Nanobody designs against a bacterial YgiT-type zinc finger protein

The target was a bacterial YgiT-type zinc finger domain-containing protein: MDHCAVCGGELEKKRVTYTKEEGGHLVAIGGVPAEVCRTCGEEYFAPEVVDELHRIIEARAWTETLEVPYARLRASAG

The starting nanobody, numbered sequentially like the target, was: QVQLVESGGGLVQVGGSLRLSCVVSGSVPFVFNLGWYRQAPGKRREMVADIDIVSSTNYAGSVKGRFTISRDNAKKTSYLQMNNVKPEDTGVYYCRLKSRGGYWGQGTQVTVSS

Backbone model:
């Protein structure tokens, strides 16, 4: 696919960090091959890439940890 | 050019089971975040279940424990297995490609009869 499925823009091959929140935990996988829309930023992943992401997550095959800034939004006035 | 085609809807008895399918059509080499939504007559469209590209799932409280979302990436298909259906499950079920803009399928009718 040469064009974004969402907006029709051009796709650019890049390596991205895939992030996911699961059960109150943040997971990040770096260096992930993706095609990214130059116009709207939508990220696309091939099936073989998805299979590897799934394997890493299921096996909990983490190689390192990252420190991330964290803050909690106070309850809204509603 | 991505299109979503739902199928599997129909009449089902209270307490019965039904399996819905959503095929992502087109020559697209990607895996998508997908969701199932439903709309009953006179009500707003509501989320039922979603599944991300790594097969992690979320469910509306009203269907948790009764419905199961799954995917088959080789067939570019998502499934919604509906068990122990209740009258309030009646409505049009829509598949959605969950993206910034989002795409909806045409919907498939599910009618739960006593």
């Amino acid at each position: 696919m040469d064009h974004c499925a969402v907006c029709g823009g051009e796709l650019e091959k890049k390596r991205v960090t895939y992030t996911k929140e699961e059960g109150g935990h943040l997971v990040a996988i770096g260096g992930v091959p993706a095609e990214v829309c130059r116009t709207c930023g939508e990220e696309y992943f091939a099936p073989e890439v998805v299979d590897e992401l799934h394997r890493i997550i299921e096996a909990r095959a983490w190689t390192e940890t990252l420190e991330v800034p964290y803050a909690r939004l106070r309850a809204s006035a509603g | 050019q991505v299109q979503l085609v739902e199928s599997g809807g129909g009449l089902v008895q209270v307490g019965g089971s039904l399996r819905l399918s959503c095929v992502v059509s087109g020559s697209v080499p990607f895996v998508f975040n997908l969701g199932w939504y439903r709309q009953a007559p006179g009500k707003r469209r509501e989320m039922v279940a979603d599944i991300d590209i790594v097969s992690s799932t979320n469910y509306a409280g009203s269907v948790k424990g009764r419905f199961t979302i799954s995917r088959d990436n080789a067939k570019k298909t998502s499934y919604l297995q509906m068990n122990n259906v209740k009258p309030e499950d009646t409505g049009v079920y829509y598949c959605r490609l969950k993206s910034r803009g989002g795409y909806w399928g045409q919907g498939t009718q599910v009618t739960v009869s006593s």

All structures and outcomes here were computed, and none rests on a measurement.

The first design put tyrosine in place of both Pro29 and Phe32 in the nanobody's CDR1, aspartate in place of Ser56 in CDR2 and serine in place of Arg100 in CDR3. These residues had, respectively, touched the target's Met1, leaned on its Tyr44, hydrogen-bonded to its Lys20 and formed a salt bridge with its Glu42. Computed binding went down sharply. No reliable pose emerged, so the cause could not be located.

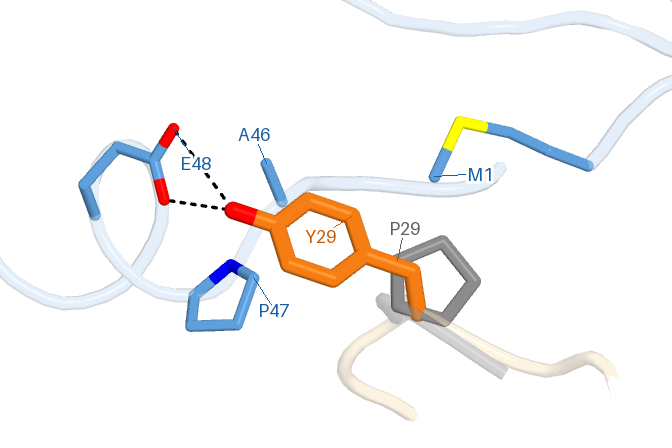
Tyrosine in place of Pro29 near target Met1 and Pro47, with the old side chain gray, the new one orange and target residues blue. In every panel, a dashed line is a polar contact in that particular model; only those that persist from model to model count as bonds in the text.

Next came asparagine in place of Val31, glutamine in place of Ile53, aspartate in place of Ser56 and histidine in place of Arg100. Val31 had hydrogen-bonded backbone to backbone with target Phe45 and rested against Pro47 and Val50, while Ile53 met target Tyr18, Phe45 and Val50. The design ranked far lower, with its placement uncertain. Polar amides probably suited this hydrophobic patch poorly.

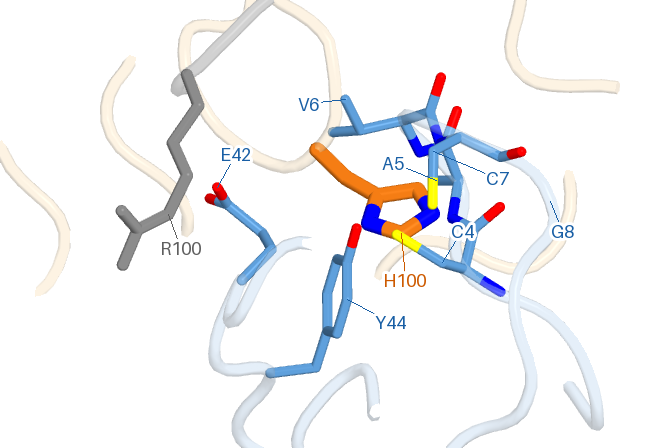
Histidine in place of Arg100, laid onto the parent's pose near target Val6 and Glu42.

The third design had glutamine in place of Asp52, leucine in place of Ile53, asparagine in place of Ser55 and isoleucine in place of Ser99. Asp52 had paired with target Lys20 beside Ile53's hydrophobic contacts, and the serines had made little or no contact. The substitutions were predicted to weaken binding, and left no dependable model to explain why.

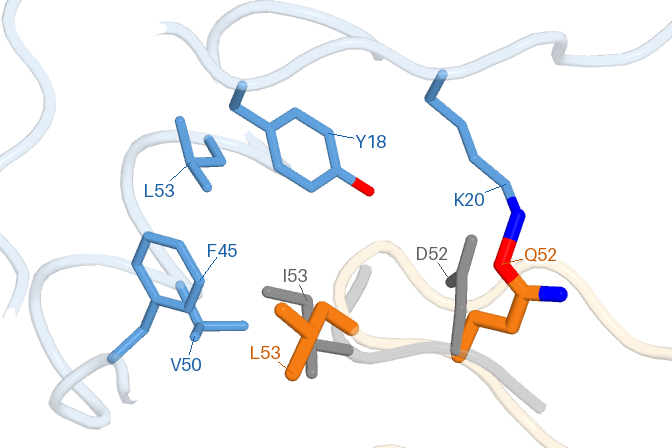
Leucine in place of Ile53 and glutamine in place of Asp52, near target Tyr18, Lys20 and Phe45.

Leucine in place of Val54 was then combined with arginine in place of Gly101. The valine had sat between the target's strand residues Tyr18 and Lys20 and its helix residues Leu53 and Ile57, while the glycine grazed target Val6. This design came out ahead in the prediction and became the parent. Leu54 traded Ile57 for His54 on the helix, and Ser56 lost its hydrogen bond to target Lys20. Since Arg101 found no steady partner, leucine's longer reach was the likelier explanation, though it was not tested alone.

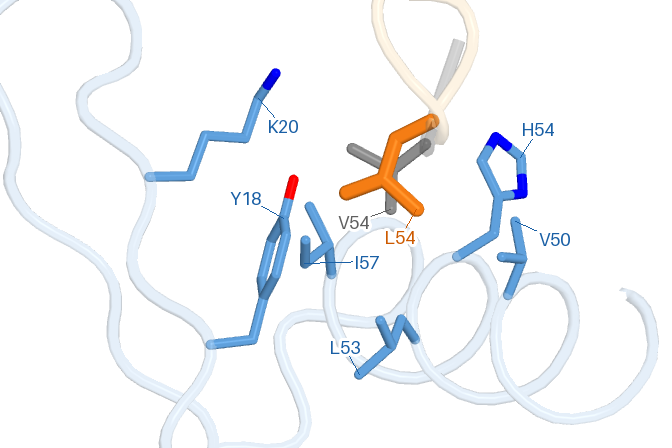
Leucine in place of Val54 among target Tyr18, Lys20, Leu53, His54 and Ile57.

The fifth design carried tyrosine in place of Phe30 and arginine in place of Ser56. Phe30 had nestled among the target's Leu11, Glu35, Tyr44 and Phe45, and Ser56 now only brushed its Lys20. Computed binding went down, and the pose was unresolved. A hydroxyl might have crowded the phenylalanine's site, or arginine might have been repelled by the lysine.

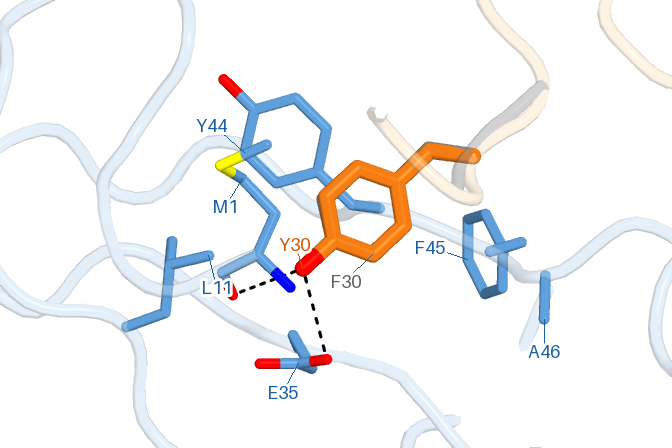
Tyrosine in place of Phe30 near target Leu11, Glu35, Tyr44 and Phe45.

Proline in place of Leu54 came with arginine in place of Lys98. The leucine had linked target Tyr18 to the helix, whereas the lysine scarcely reached target Glu42. The pair ranked far below the parent and could not be placed reliably. Proline's short reach and constrained backbone may have disrupted CDR2.

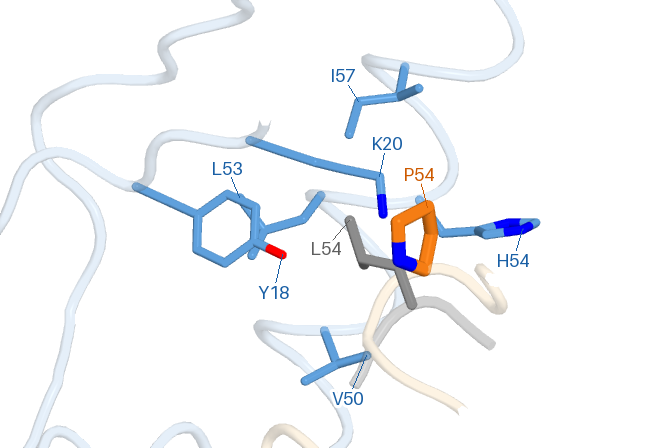
Proline in place of Leu54, laid onto the parent's pose near target Tyr18, Leu53 and His54.

The seventh design used tyrosine in place of both Val31 and Arg100, and isoleucine in place of Leu54. Val31 had lain against target Pro47 and Val50, Leu54 against Tyr18 and the helix, and Arg100 had hydrogen-bonded to the target's Cys40 backbone. Binding was predicted to weaken greatly. No trustworthy pose was found, but a ring at position 31 could have been too bulky beside the backbone pairing.

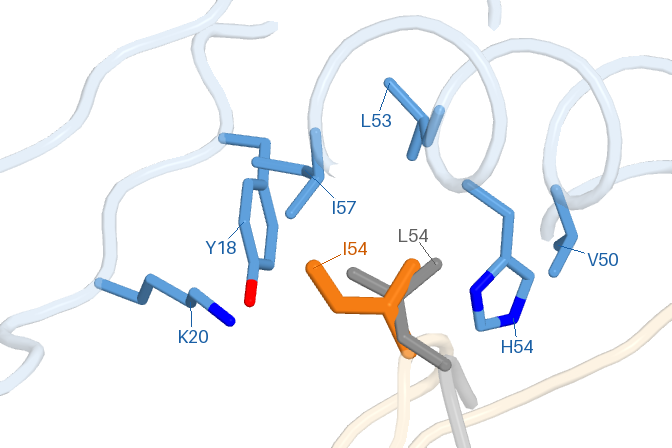
Isoleucine in place of Leu54 near target Tyr18, Leu53 and His54.

Lysine in place of Phe30, the ring beside target Leu11 and Tyr44, was tried with arginine in place of Ser99, which lay against target Glu42. The design came out behind in the prediction. In a shifted pose, Lys30 formed salt bridges with target Asp2 and Glu35, and Arg99 with target Glu43, while Asp52 lost its own to Lys20. The new charge pairs apparently did not repay the lost contacts, including the ring's packing on target Leu11 and Phe45.

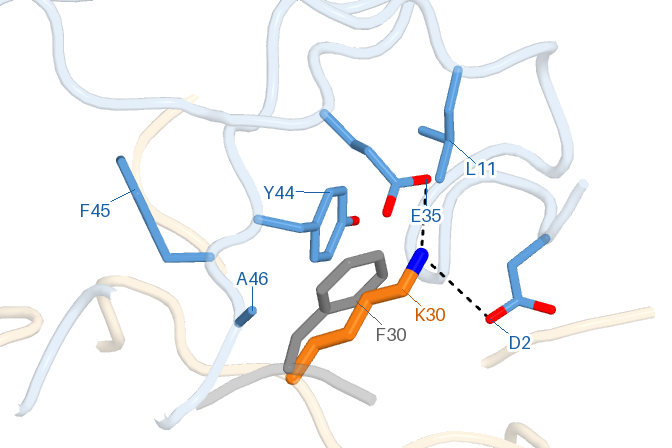
Lysine in place of Phe30 near target Asp2, Glu35 and Tyr44.

The ninth design introduced proline in place of Val28, phenylalanine in place of Ile53, isoleucine in place of Leu97 and serine in place of Arg100. Val28 had touched target Met1, Ile53 the patch of Tyr18, Phe45 and Val50, and Leu97 the fringe of Val6, while Arg100 bonded to the Cys40 backbone. Computed binding went up markedly, making this the parent.

Pro28 now met target Asp2, Phe53 lay against target Tyr18 and Phe45, and Ile97 and Tyr103 both reached target Ala5. Arg100's hydrogen bond and Asp52's salt bridge were gone, so neither seemed essential. A ring among the target's aromatics and a stiffer CDR1 were plausible benefits, but their shares could not be separated.

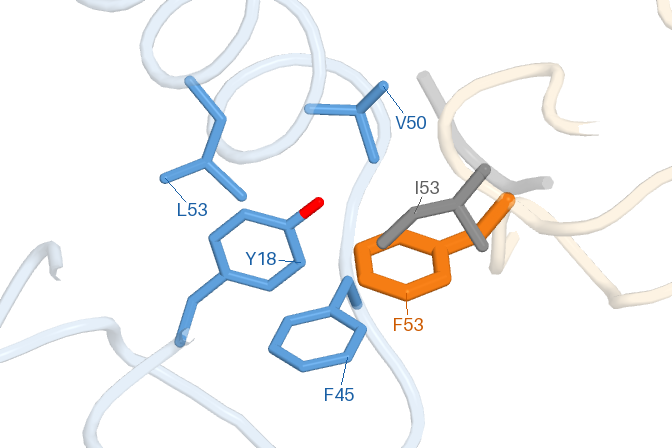
Phenylalanine in place of Ile53 beside target Tyr18 and Phe45.

The following design placed leucine in place of both Phe30 and Ser100, tyrosine in place of Asn33 and alanine in place of Ser99. Phe30 had filled its usual site and Ser99 had touched target Val6, with the other two at the margins. It ranked much lower. The pose moved, Leu30 held target Tyr44 and Phe45 but missed Leu11 and Glu35, and Ile97 and Tyr103 left target Ala5. Leucine was perhaps too small to stand in for the ring.

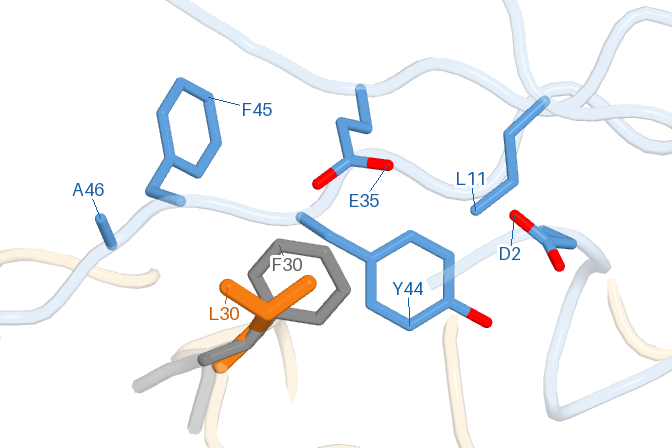
Leucine in place of Phe30 near target Leu11, Tyr44, Phe45 and Ala46.

Valine in place of Leu54 and glycine in place of Arg101 then restored two starting residues. Leu54 had contacted target Tyr18, Leu53 and His54, and Arg101 had skimmed target Ala5 and Val6. Computed binding fell steeply, with no settled pose. At least one of the earlier pair of substitutions evidently still mattered in this parent.

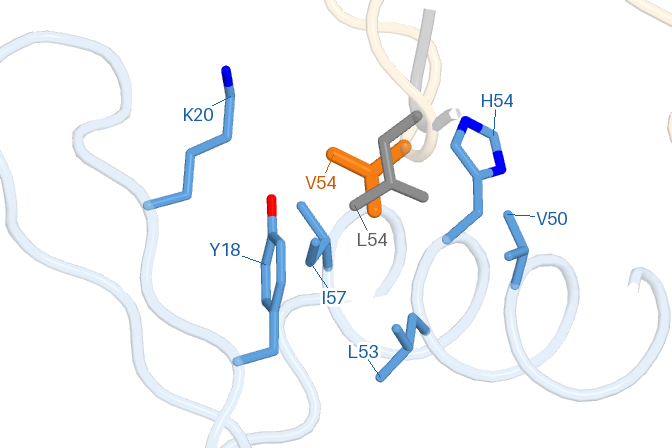
Valine in place of Leu54 near target Tyr18, Leu53 and His54.

The twelfth design had isoleucine in place of Pro28, leucine in place of Phe53 and phenylalanine in place of Tyr103. The outgoing residues had touched the target at Asp2, at Tyr18 and Phe45, and at Ala5, respectively. It finished far behind in the prediction. Ile28 had no steady contact, Leu53 kept only target Phe45, and Ile97 left target Ala5. These losses seemingly outweighed Phe103's added contact with target Val6 and the return of Asp52's salt bridge.

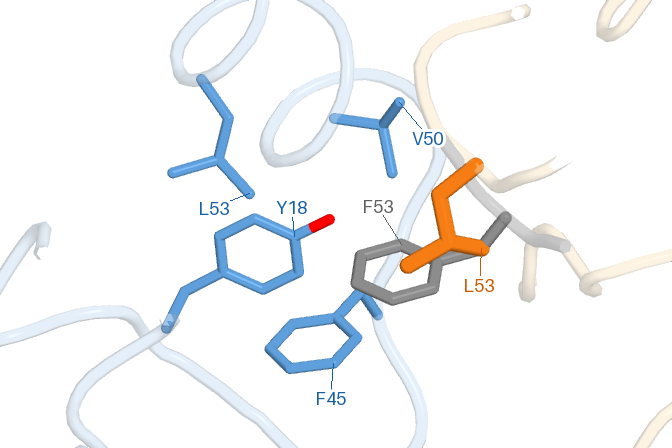
Leucine in place of Phe53 near target Tyr18 and Phe45.

Isoleucine in place of Pro28 and leucine in place of Phe53 were also tried with alanine in place of Val31 and valine in place of Leu54. Between them, the old residues had covered target Asp2, Tyr18, Phe45 and much of the helix. The set was predicted to weaken binding severely and gave no credible pose. Shrinking three hydrophobic side chains probably left that surface underfilled.

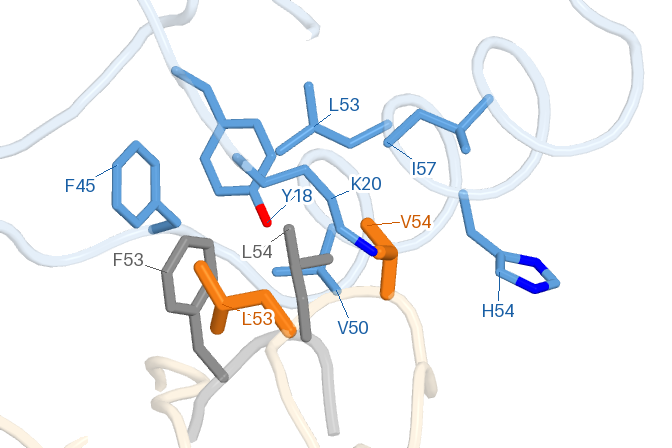
Valine in place of Leu54 and leucine in place of Phe53, near target Tyr18, Phe45 and Leu53.

The fourteenth design took isoleucine in place of both Pro28 and Phe53, and valine in place of Leu54, changing the residues that met target Asp2 and flanked target Tyr18. It ranked far lower. Ile28 hardly touched the target and Val54 missed Tyr18, yet Ile53 regained target Val50, Val54 reached Ile57 and Asp52 paired with Lys20. The contacts alone did not explain so large a drop.

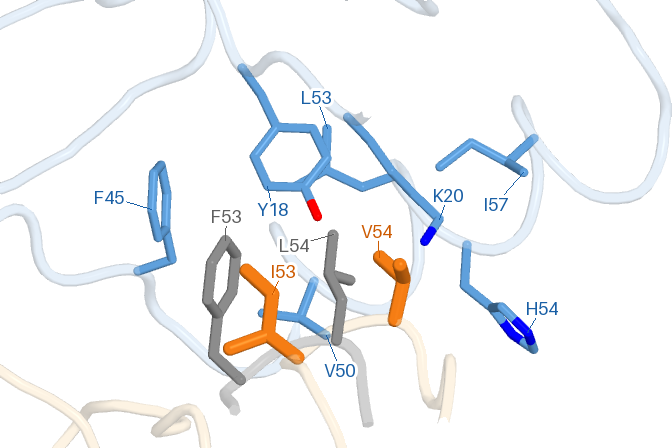
Valine in place of Leu54 and isoleucine in place of Phe53, near target Tyr18, Phe45, Val50 and Ile57.

Then came asparagine in place of Pro29, tyrosine in place of Phe32 and serine in place of Tyr103. Pro29 had grazed target Pro47, Phe32 had rested on target Tyr44 and Tyr103 on target Ala5. Computed binding went up, and the design became the parent. Asn29 settled against Pro47, Tyr32 kept Tyr44, and Ser103 made no lasting contact. Arg101 gained a backbone-to-backbone hydrogen bond with target Val6, perhaps because the smaller residue at 103 let CDR3 adjust, though no substitution could be credited alone.

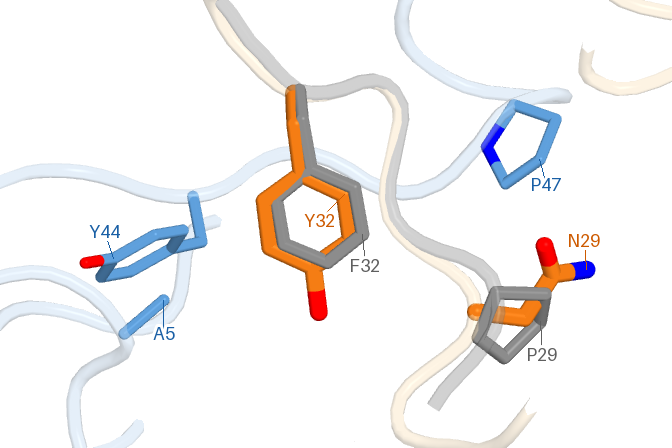
Tyrosine in place of Phe32 and asparagine in place of Pro29, near target Ala5, Tyr44 and Pro47.

The sixteenth design combined proline in place of Tyr32 with tyrosine in place of Arg101, the partners of target Tyr44 and Val6. It came out far behind in the prediction. Tyr101 spread over target Ala5 to Gly8 but lacked the backbone bond, and Pro32 found no stable partner. Pro28, Asn29 and Phe30 also lost target Asp2, Pro47 and Leu11, respectively, suggesting that the proline had distorted CDR1.

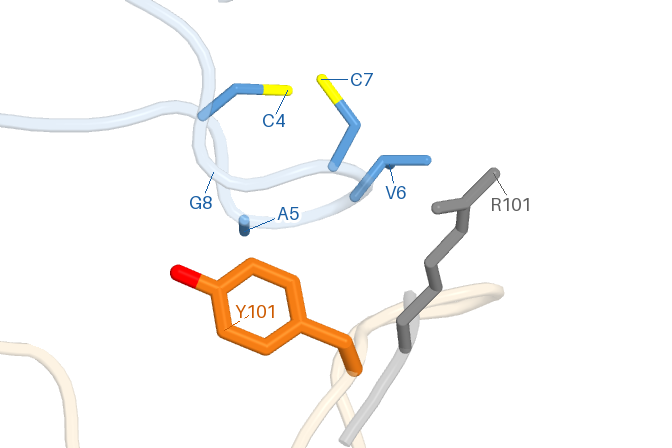
Tyrosine in place of Arg101 beside target Ala5, Val6, Cys7 and Gly8.

Another design rewrote CDR1 with phenylalanine in place of Asn29, arginine in place of Phe30 and tyrosine in place of Val31. That stretch had gripped target Leu11, Glu35, Tyr44, Phe45, Pro47 and Val50. Computed binding dropped heavily, and the nanobody had no well-defined position. Added bulk and charge were probably hard to accommodate so close to the target's backbone.

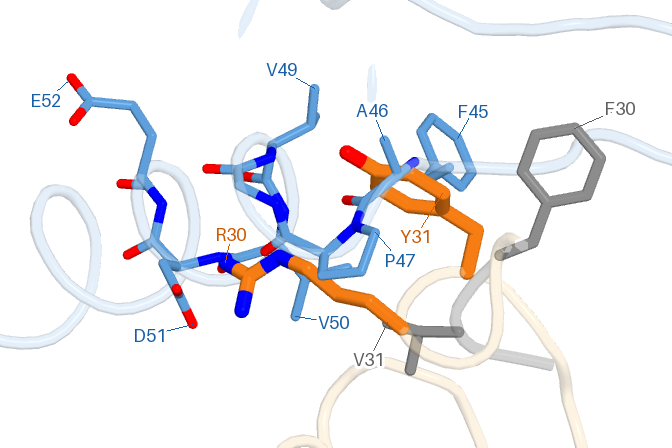
Arginine in place of Phe30 and tyrosine in place of Val31, laid onto the parent's pose near target Phe45, Pro47 and Val50.

Arginine in place of Tyr32 was tested with leucine in place of Phe53 and threonine in place of Ser99. The two rings had met target Tyr44 and the Tyr18 and Phe45 pair, while the serine was only near target Val6. This ranked well below the parent, without a convincing pose. Removing both aromatic contacts was a likely cause.

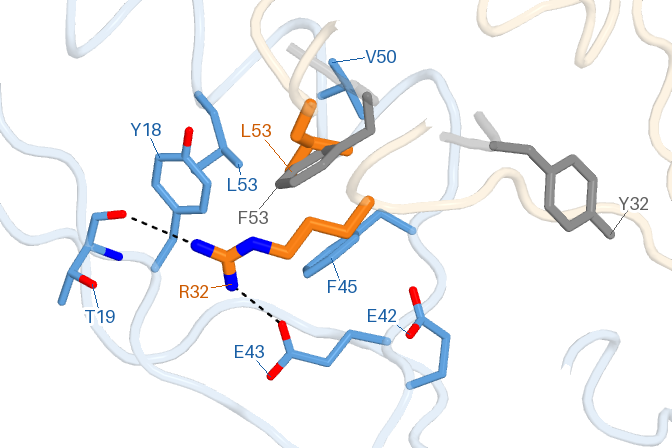
Leucine in place of Phe53 and arginine in place of Tyr32, near target Tyr18, Glu43 and Phe45.

The nineteenth design had phenylalanine in place of Tyr32, valine in place of Leu54, lysine in place of Ser100 and leucine in place of Arg101. Tyr32 had touched target Tyr44, Leu54 target Tyr18 and the helix, and Ser100 the edge of target Val6, to which Arg101's backbone was bonded. Binding was predicted to weaken greatly. With no usable pose the reason stayed open, although every return to valine at position 54 had accompanied a large loss.

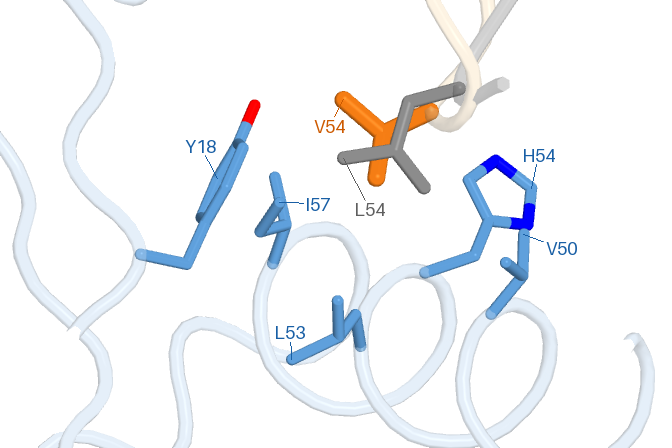
Valine in place of Leu54 near target Tyr18, Leu53 and His54.

The best overall was the fifteenth design, which also carried the substitutions of the fourth and ninth. It ranked far above the start and had a confidently predicted interface. Its sequence was: QVQLVESGGGLVQVGGSLRLSCVVSGSPNFVYNLGWYRQAPGKRREMVADIDFLSSTNYAGSVKGRFTISRDNAKKTSYLQMNNVKPEDTGVYYCRIKSSRGSWGQGTQVTVSS

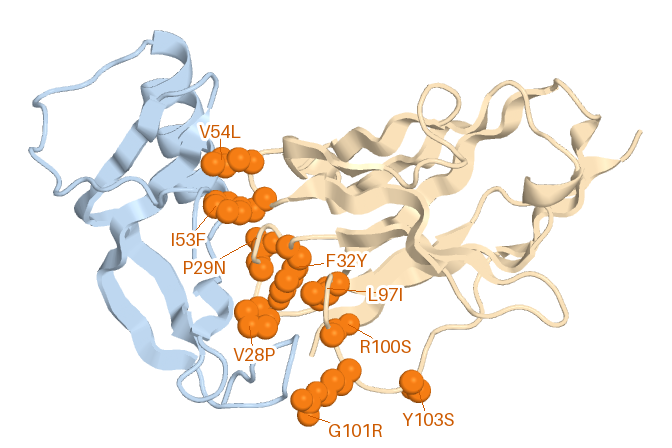
The whole final complex, with the target pale blue, the nanobody pale orange and side chains that differ from the start as orange spheres.

Because substitutions always came in groups, the preferences at single positions remained inferences. The predictions favored a largely hydrophobic grip by CDR1 and CDR2. In CDR1 that meant phenylalanine at 30 among target Leu11, Glu35, Tyr44 and Phe45, a compact valine at 31 with its backbone paired to Phe45, and an aromatic ring at 32 against Tyr44, with Pro28 and Asn29 meeting target Asp2 and Pro47. In CDR2 they favored phenylalanine at 53 against target Tyr18 and Phe45, and leucine at 54 spanning Tyr18 and the helix. CDR3 contributed lightly, with Ile97 on target Ala5 and the backbone of Arg101 bonded to Val6, while serine sufficed at 100 and 103.

The predictions disfavored designs that replaced Phe30, made position 31 polar, bulky or smaller, put proline or arginine at 32, or gave up Phe53 or Leu54. Salt bridges to the target's Lys20 and Glu42 appeared dispensable, and new charge pairs did not make up for lost hydrophobic packing.